Side-chain preferences of a minibinder against a Burkholderia haloacid dehalogenase

The binder covers a mostly helical surface of haloacid dehalogenase from Burkholderia, where aspartates, glutamates and arginines surround exposed aromatic rings and a patch of alanine and glycine. It is a 90-residue minibinder that meets this surface with its second and third helices. All structures and outcomes here are computed, and none has been checked by experiment.

Target sequence: MTNAHLLDMDAILSVPVFFDFLGDLDCDRALDSRDAEPFDAQWMASFDEVDGDPGTAVDRAAVSALREKAFKLAFGAAGNAGVAACVSDDIERIARSRLSGRTDGWPIHVLWHAYRSGRFPC

Starting binder: QRPLNEKENEELLEALKESADIVFKEAYEELKKVPVKDLDSLWIILWNKVEGFLKVAQRLNPELVKEFKKIIYIKIKEFRDAVRKKRKAH

Structure prediction before any mutation:
Amino acid sequence: MTNAHLLDMDAILSVPVFFDFLGDLDCDRALDSRDAEPFDAQWMASFDEVDGDPGTAVDRAAVSALREKAFKLAFGAAGNAGVAACVSDDIERIARSRLSGRTDGWPIHVLWHAYRSGRFPC
Amino acid sequence: QRPLNEKENEELLEALKESADIVFKEAYEELKKVPVKDLDSLWIILWNKVEGFLKVAQRLNPELVKEFKKIIYIKIKEFRDAVRKKRKAH
């Protein structure tokens, strides 16, 4: 049975206007900001926050589907594949955090909060 | 079908790394040739190949995925910087 958090994320990402804020983004400036400290170091550290537990095959497939959906939707909104790749990676990090039960970690209170607020995390 | 032993896991990870190196080398060669308007298309092609590697790794040994993702993220970040440098040069 697919995890309820992943189903919730899929529903949220499927709202047509969810990524509309990316349409106004200065993509080069945004990507420069992602490479700056402390964000870059915090994002890299998030690999260690998400446990090595691979989860079920169903959950892994759902996470993969969320990554792909996020890429396509973000590319359509931003017109920039580098930004779309960042969004896809962020959504994967958020999904894995939710599967692990970590609702107080950096991916949730920084990444997910930013997207839910209509902002690109940087 | 059967679980891979430790040696087989190491060989799979090395094969995935080598395949990624080839894919990125080809992407860098294309980066030199493509006009700025086609940079996003190059990204999409690269992204699809990377997603394919991740799916293969997940199916064969999900525990390899974490280490392989770290390697891929570094390569993606480096390629992203190269794309931005080309875009800024124009």

Each mutant is made from, and compared with, the template, meaning the best design so far. Both chains start with a D40 and a W43, so it pays to watch whose residue is meant.

D40→V, in binder helix 2, lowers predicted affinity. The aspartate rests against target F75, N80 and A81 and hydrogen bonds to the backbone of A81. A valine side chain cannot make that bond, a plausible cause, although the mutant cannot be placed reliably enough to check.

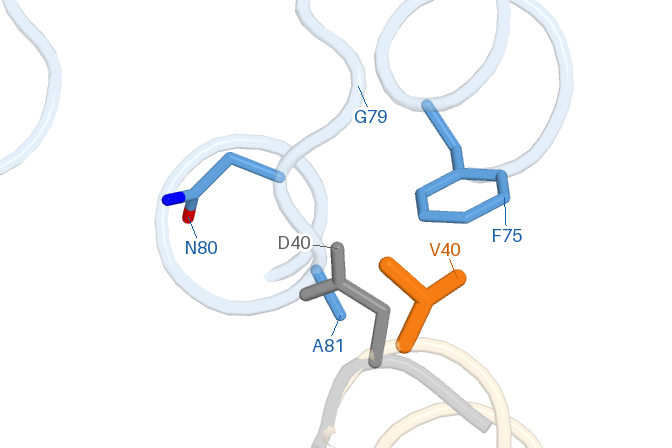
Binder D40→V is overlaid on the template's pose near target F75, G79, N80 and A81, with the old side chain gray, the new one orange and target residues blue. In every panel, a dashed line is a polar contact in that particular model; the text follows the consensus of the predictions, so the two can differ.

With W43→Y and R80→Y together, the design ranks far lower. In the template, binder W43 lies over target A81, G82 and A85, while R80 on helix 3 touches target L31 and forms a salt bridge with D35. The mutant has no trustworthy pose, and either the smaller ring or the missing charge could be responsible.

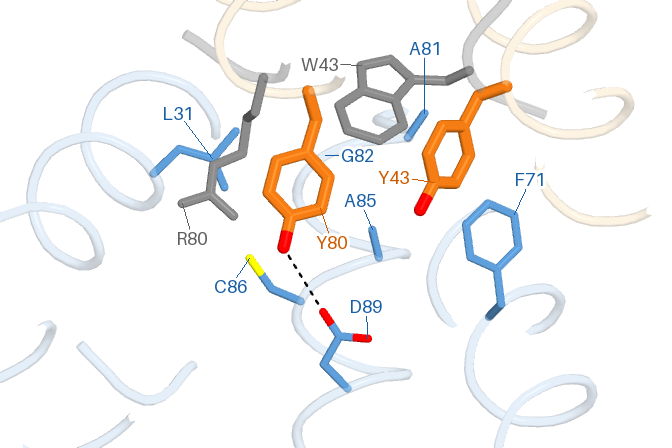
Binder W43→Y and R80→Y are shown with target L31, F71, A81, G82, A85, C86 and D89.

K77→G, in helix 3, is expected to reduce affinity sharply. The lysine forms a salt bridge with target D40. Glycine gives up that charge and also tends to destabilize helices, and with the mutant's placement uncertain, the effects cannot be separated.

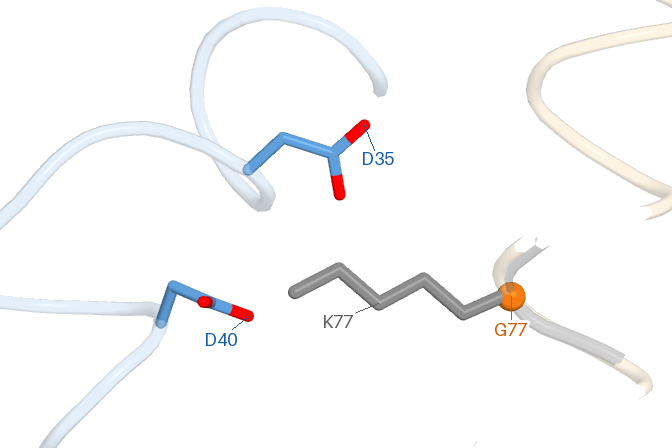
Binder K77→G is superimposed on the template's pose beside target D35 and D40.

Combining E51→L and K88→R increases predicted affinity. Binder E51, on helix 2, had a hydrogen bond to target S64 and a salt bridge to R67, whereas leucine simply leans on R67. Near the end of helix 3, position 88 trades a salt bridge with target D32 for a glancing contact with D28. These contacts do not explain the gain, and neither mutation can be credited alone. Both enter the template.

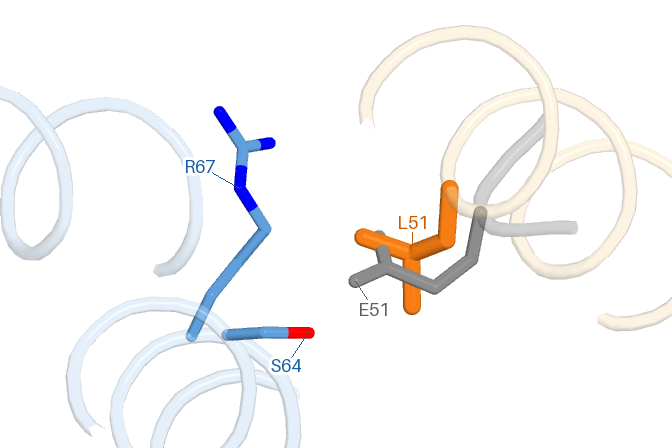
Binder E51→L is shown next to target S64 and R67.

With L54→R in helix 2, the modelled interface improves greatly. Leucine only grazed target R67. Arginine lies along it and reaches a salt bridge with target D89, which apparently outweighs the cost of bringing like charges together. Elsewhere, binder Y73 gains a hydrogen bond to target D40, and binder L51 loses its contact with target R67. R54 is carried forward.

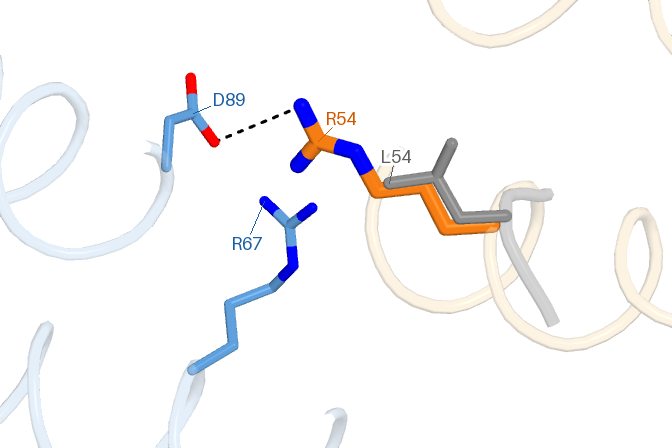
Binder L54→R is shown with target R67 and D89.

Y73→K, in helix 3, ranks far below the template. The tyrosine sits against target W43, M44 and F47 while hydrogen bonding to target D40. A flexible, charged lysine is probably a poor match for that hydrophobic cluster, though there is no dependable model of where it goes.

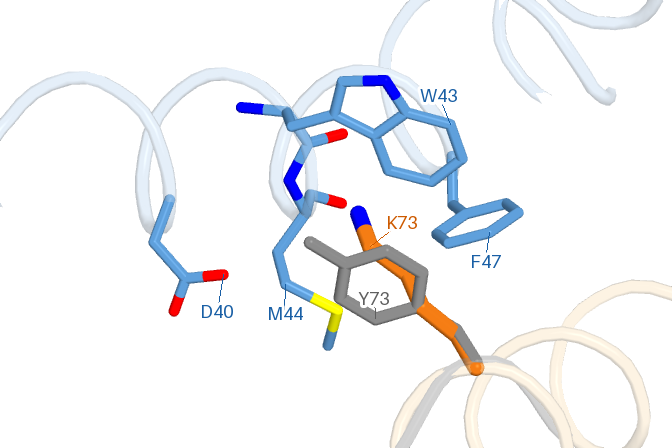
Binder Y73→K is laid over the template's pose among target D40, W43, M44 and F47.

Predicted affinity decreases with K77→N. The lysine touches target D35 and pairs with target D40, while the shorter, neutral asparagine hardly reaches that D40. Together with the glycine result, this suggests that position 77 needs length and positive charge.

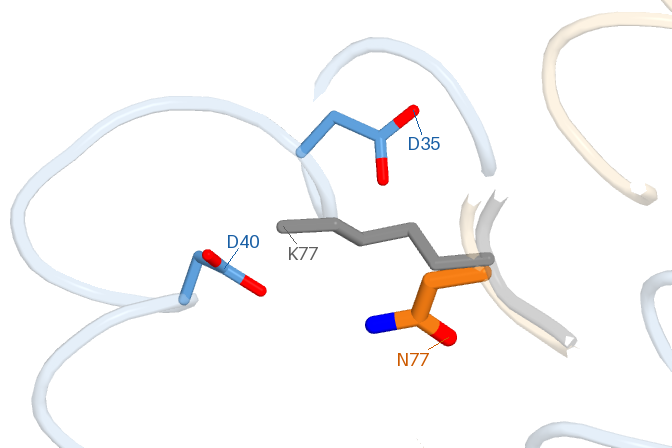
Binder K77→N appears beside target D35 and D40.

When K55→Q is paired with Y73→I, the modelled interface deteriorates badly. On helix 2, position 55 loses its salt bridge to target E68 and just brushes S64. Isoleucine at 73 still meets target W43, M44 and F47 but cannot hydrogen bond to target D40. Binder W47 also parts from target E68, and binder R88 loses a salt bridge to target D28, whose backbone now bonds to binder R84. Either mutation could account for the drop.

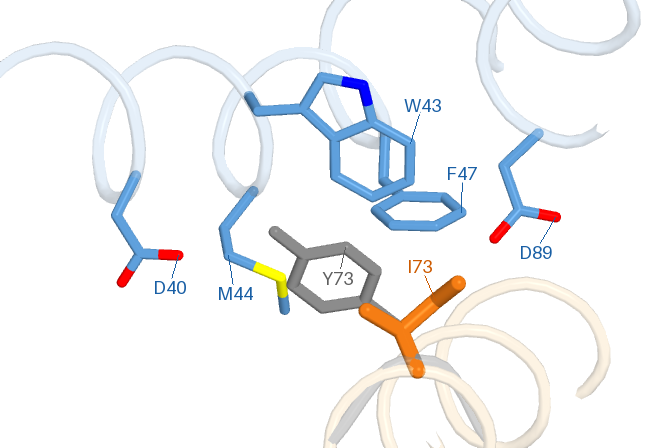
Binder Y73→I is shown with target D40, W43, M44, F47 and D89.

D40→N on the binder is expected to enhance affinity. Asparagine preserves the contacts with target F75 and A81, including the backbone hydrogen bond, and adds a bond to the backbone of G79 in the target's loop. Its amide can donate to a carbonyl oxygen, as a charged aspartate cannot, which likely explains the better fit. At the far end of the interface, the salt bridging to target D28 passes from binder R84 and R88 to R87. N40 joins the template.

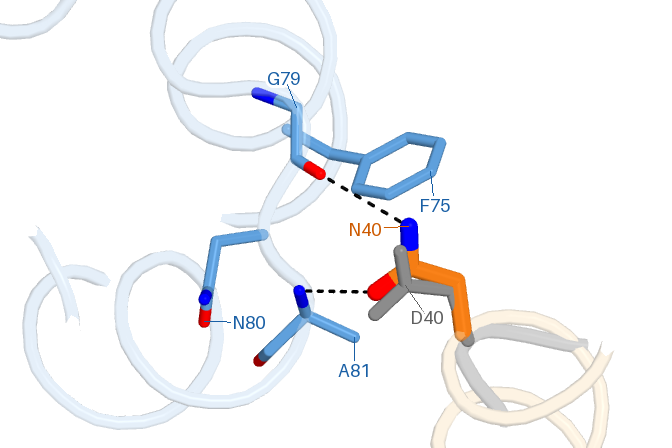
Binder D40→N is shown against target F75, G79, N80 and A81.

The double mutant I44→R, R80→Q ranks far lower. Binder I44, on helix 2, nestles against target F71 and F75, whereas arginine makes only a faint contact with F75. Glutamine at 80 keeps target L31 and hydrogen bonds to the backbone of G82, but forfeits the salt bridge with D35. The bridges from binder K55 and K77 disappear too. Poorer cover of the phenylalanines and lost charge pairing may both contribute.

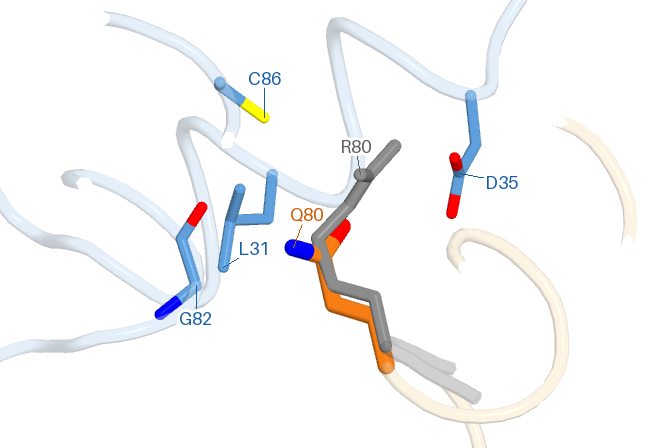
Binder R80→Q is shown near target L31, D35, G82 and C86.

K55→R with Y73→F brings a large decrease in predicted affinity. Arginine maintains the salt bridge to target E68, and phenylalanine maintains the packing against target W43, M44 and F47, but the hydrogen bond to target D40 is gone. Contacts with target D28 and D35 also shift. Every replacement tried for binder Y73 lacks its hydroxyl, making that the natural suspect, although this mutant does not exclude a cost from R55.

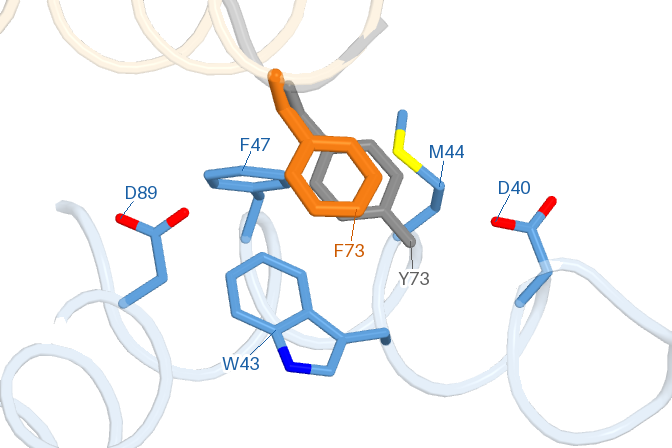
Binder Y73→F is drawn among target D40, W43, M44, F47 and D89.

N40→W is expected to reduce affinity substantially. Tryptophan still touches target F75, but loses the packing on A81 and the hydrogen bonds to the G79 and A81 backbone. A new salt bridge from binder K66 to target D48 does not compensate. As with valine, the likely lesson is that this site prefers a small polar side chain to a hydrophobic one.

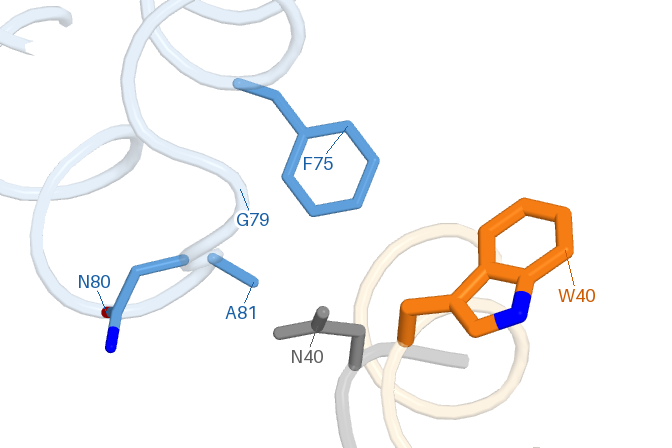
Binder N40→W is shown beside target F75, G79, N80 and A81.

Introducing L51→Y and R80→T puts the design far below the template. There, binder L51 rests on target E68, and binder R80 lies across target L31, G82 and C86 while pairing with D35. Threonine has neither that reach nor that charge, but the mutant gives no reliable pose. Each replacement of R80 has come with another mutation, so its importance remains an inference.

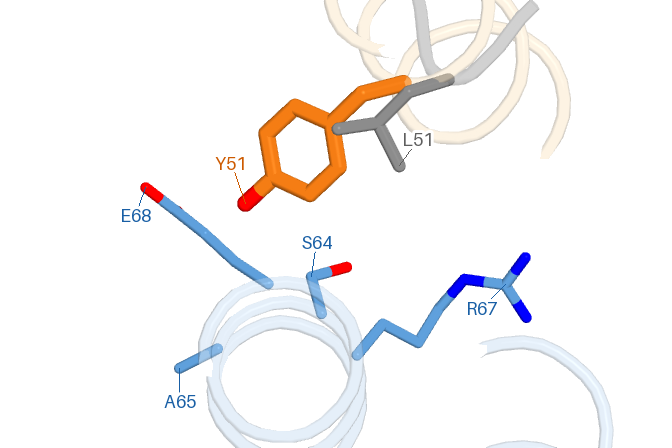
Binder L51→Y is shown with target S64, A65, R67 and E68.

The modelled interface deteriorates markedly with R84→Y in helix 3. Arginine lies against target D28 and L31 and forms salt bridges with D32 and D35, whereas tyrosine retains only the D28 contact. Binder W43, W47 and R80 lose some packing as well. A neutral ring seems ill suited to so acidic a patch.

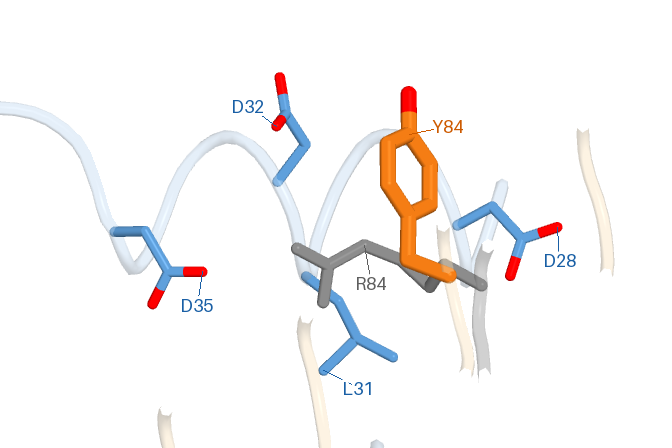
Binder R84→Y is shown near target D28, L31, D32 and D35.

R54→M decreases predicted affinity steeply. Methionine, like the original leucine, scarcely meets target R67 and offers no salt bridge to D89. Since a long, flexible side chain is not enough, arginine's charged tip is probably what matters.

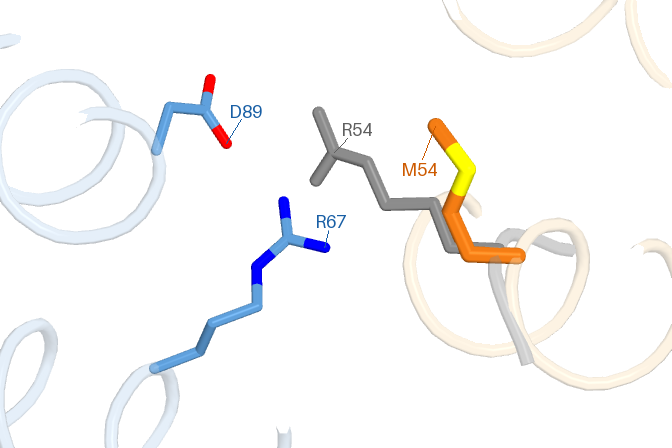
Binder R54→M appears alongside target R67 and D89.

L51→E ranks higher and becomes the template. Leucine's contact with target E68 gives way to packing and a salt bridge with R67. Binder Q58 gains a hydrogen bond to target S64 and binder K66 a salt bridge to target D48, while binder W47 leaves target S88. The restored glutamate may ease the repulsion between target R67 and binder R54. The earlier gain with leucine could therefore have come from its companion, K88→R, or the preference at 51 may have changed with its surroundings.

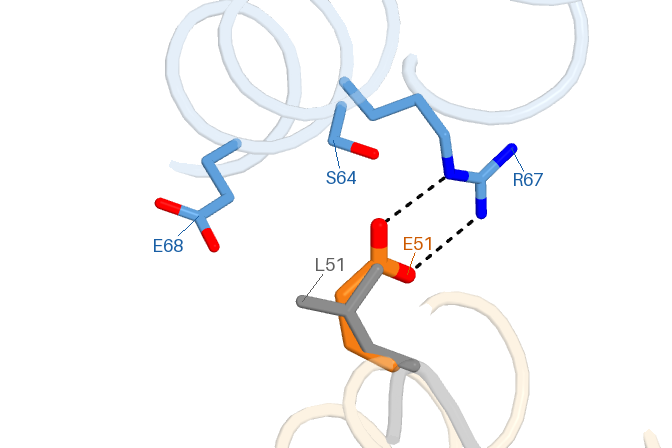
Binder L51→E is shown with target S64, R67 and E68.

This is the best design of the series. It differs from the start by D40→N, L54→R and K88→R, ranks far higher, and has a confidently predicted interface.

Final binder: QRPLNEKENEELLEALKESADIVFKEAYEELKKVPVKDLNSLWIILWNKVEGFRKVAQRLNPELVKEFKKIIYIKIKEFRDAVRKKRRAH

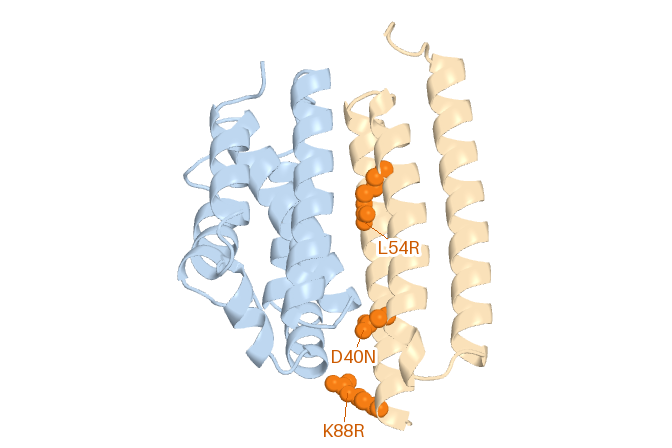
The whole final complex is shown with the target pale blue, the binder pale orange and the side chains that differ from the start as orange spheres.

On binder helix 2, the predictions favor a small amide at 40 for the target backbone at G79 and A81, arginine at 54 to reach target D89, and, alongside that arginine, glutamate at 51 to pair with target R67. Between these polar sites, binder W43, I44 and W47 provide hydrophobic cover for the target's phenylalanines and alanine-glycine patch, though none was varied alone.

On helix 3, they favor tyrosine at 73, with its ring on target W43, M44 and F47 and its hydroxyl toward target D40. They also favor long, positive side chains facing the target's aspartates from D28 to D40, most clearly binder K77 and R84, and less certainly R80 and R88. The changes to avoid are hydrophobic residues at binder positions 40 and 54, loss of the tyrosine at 73, and neutral residues at 77 or 84.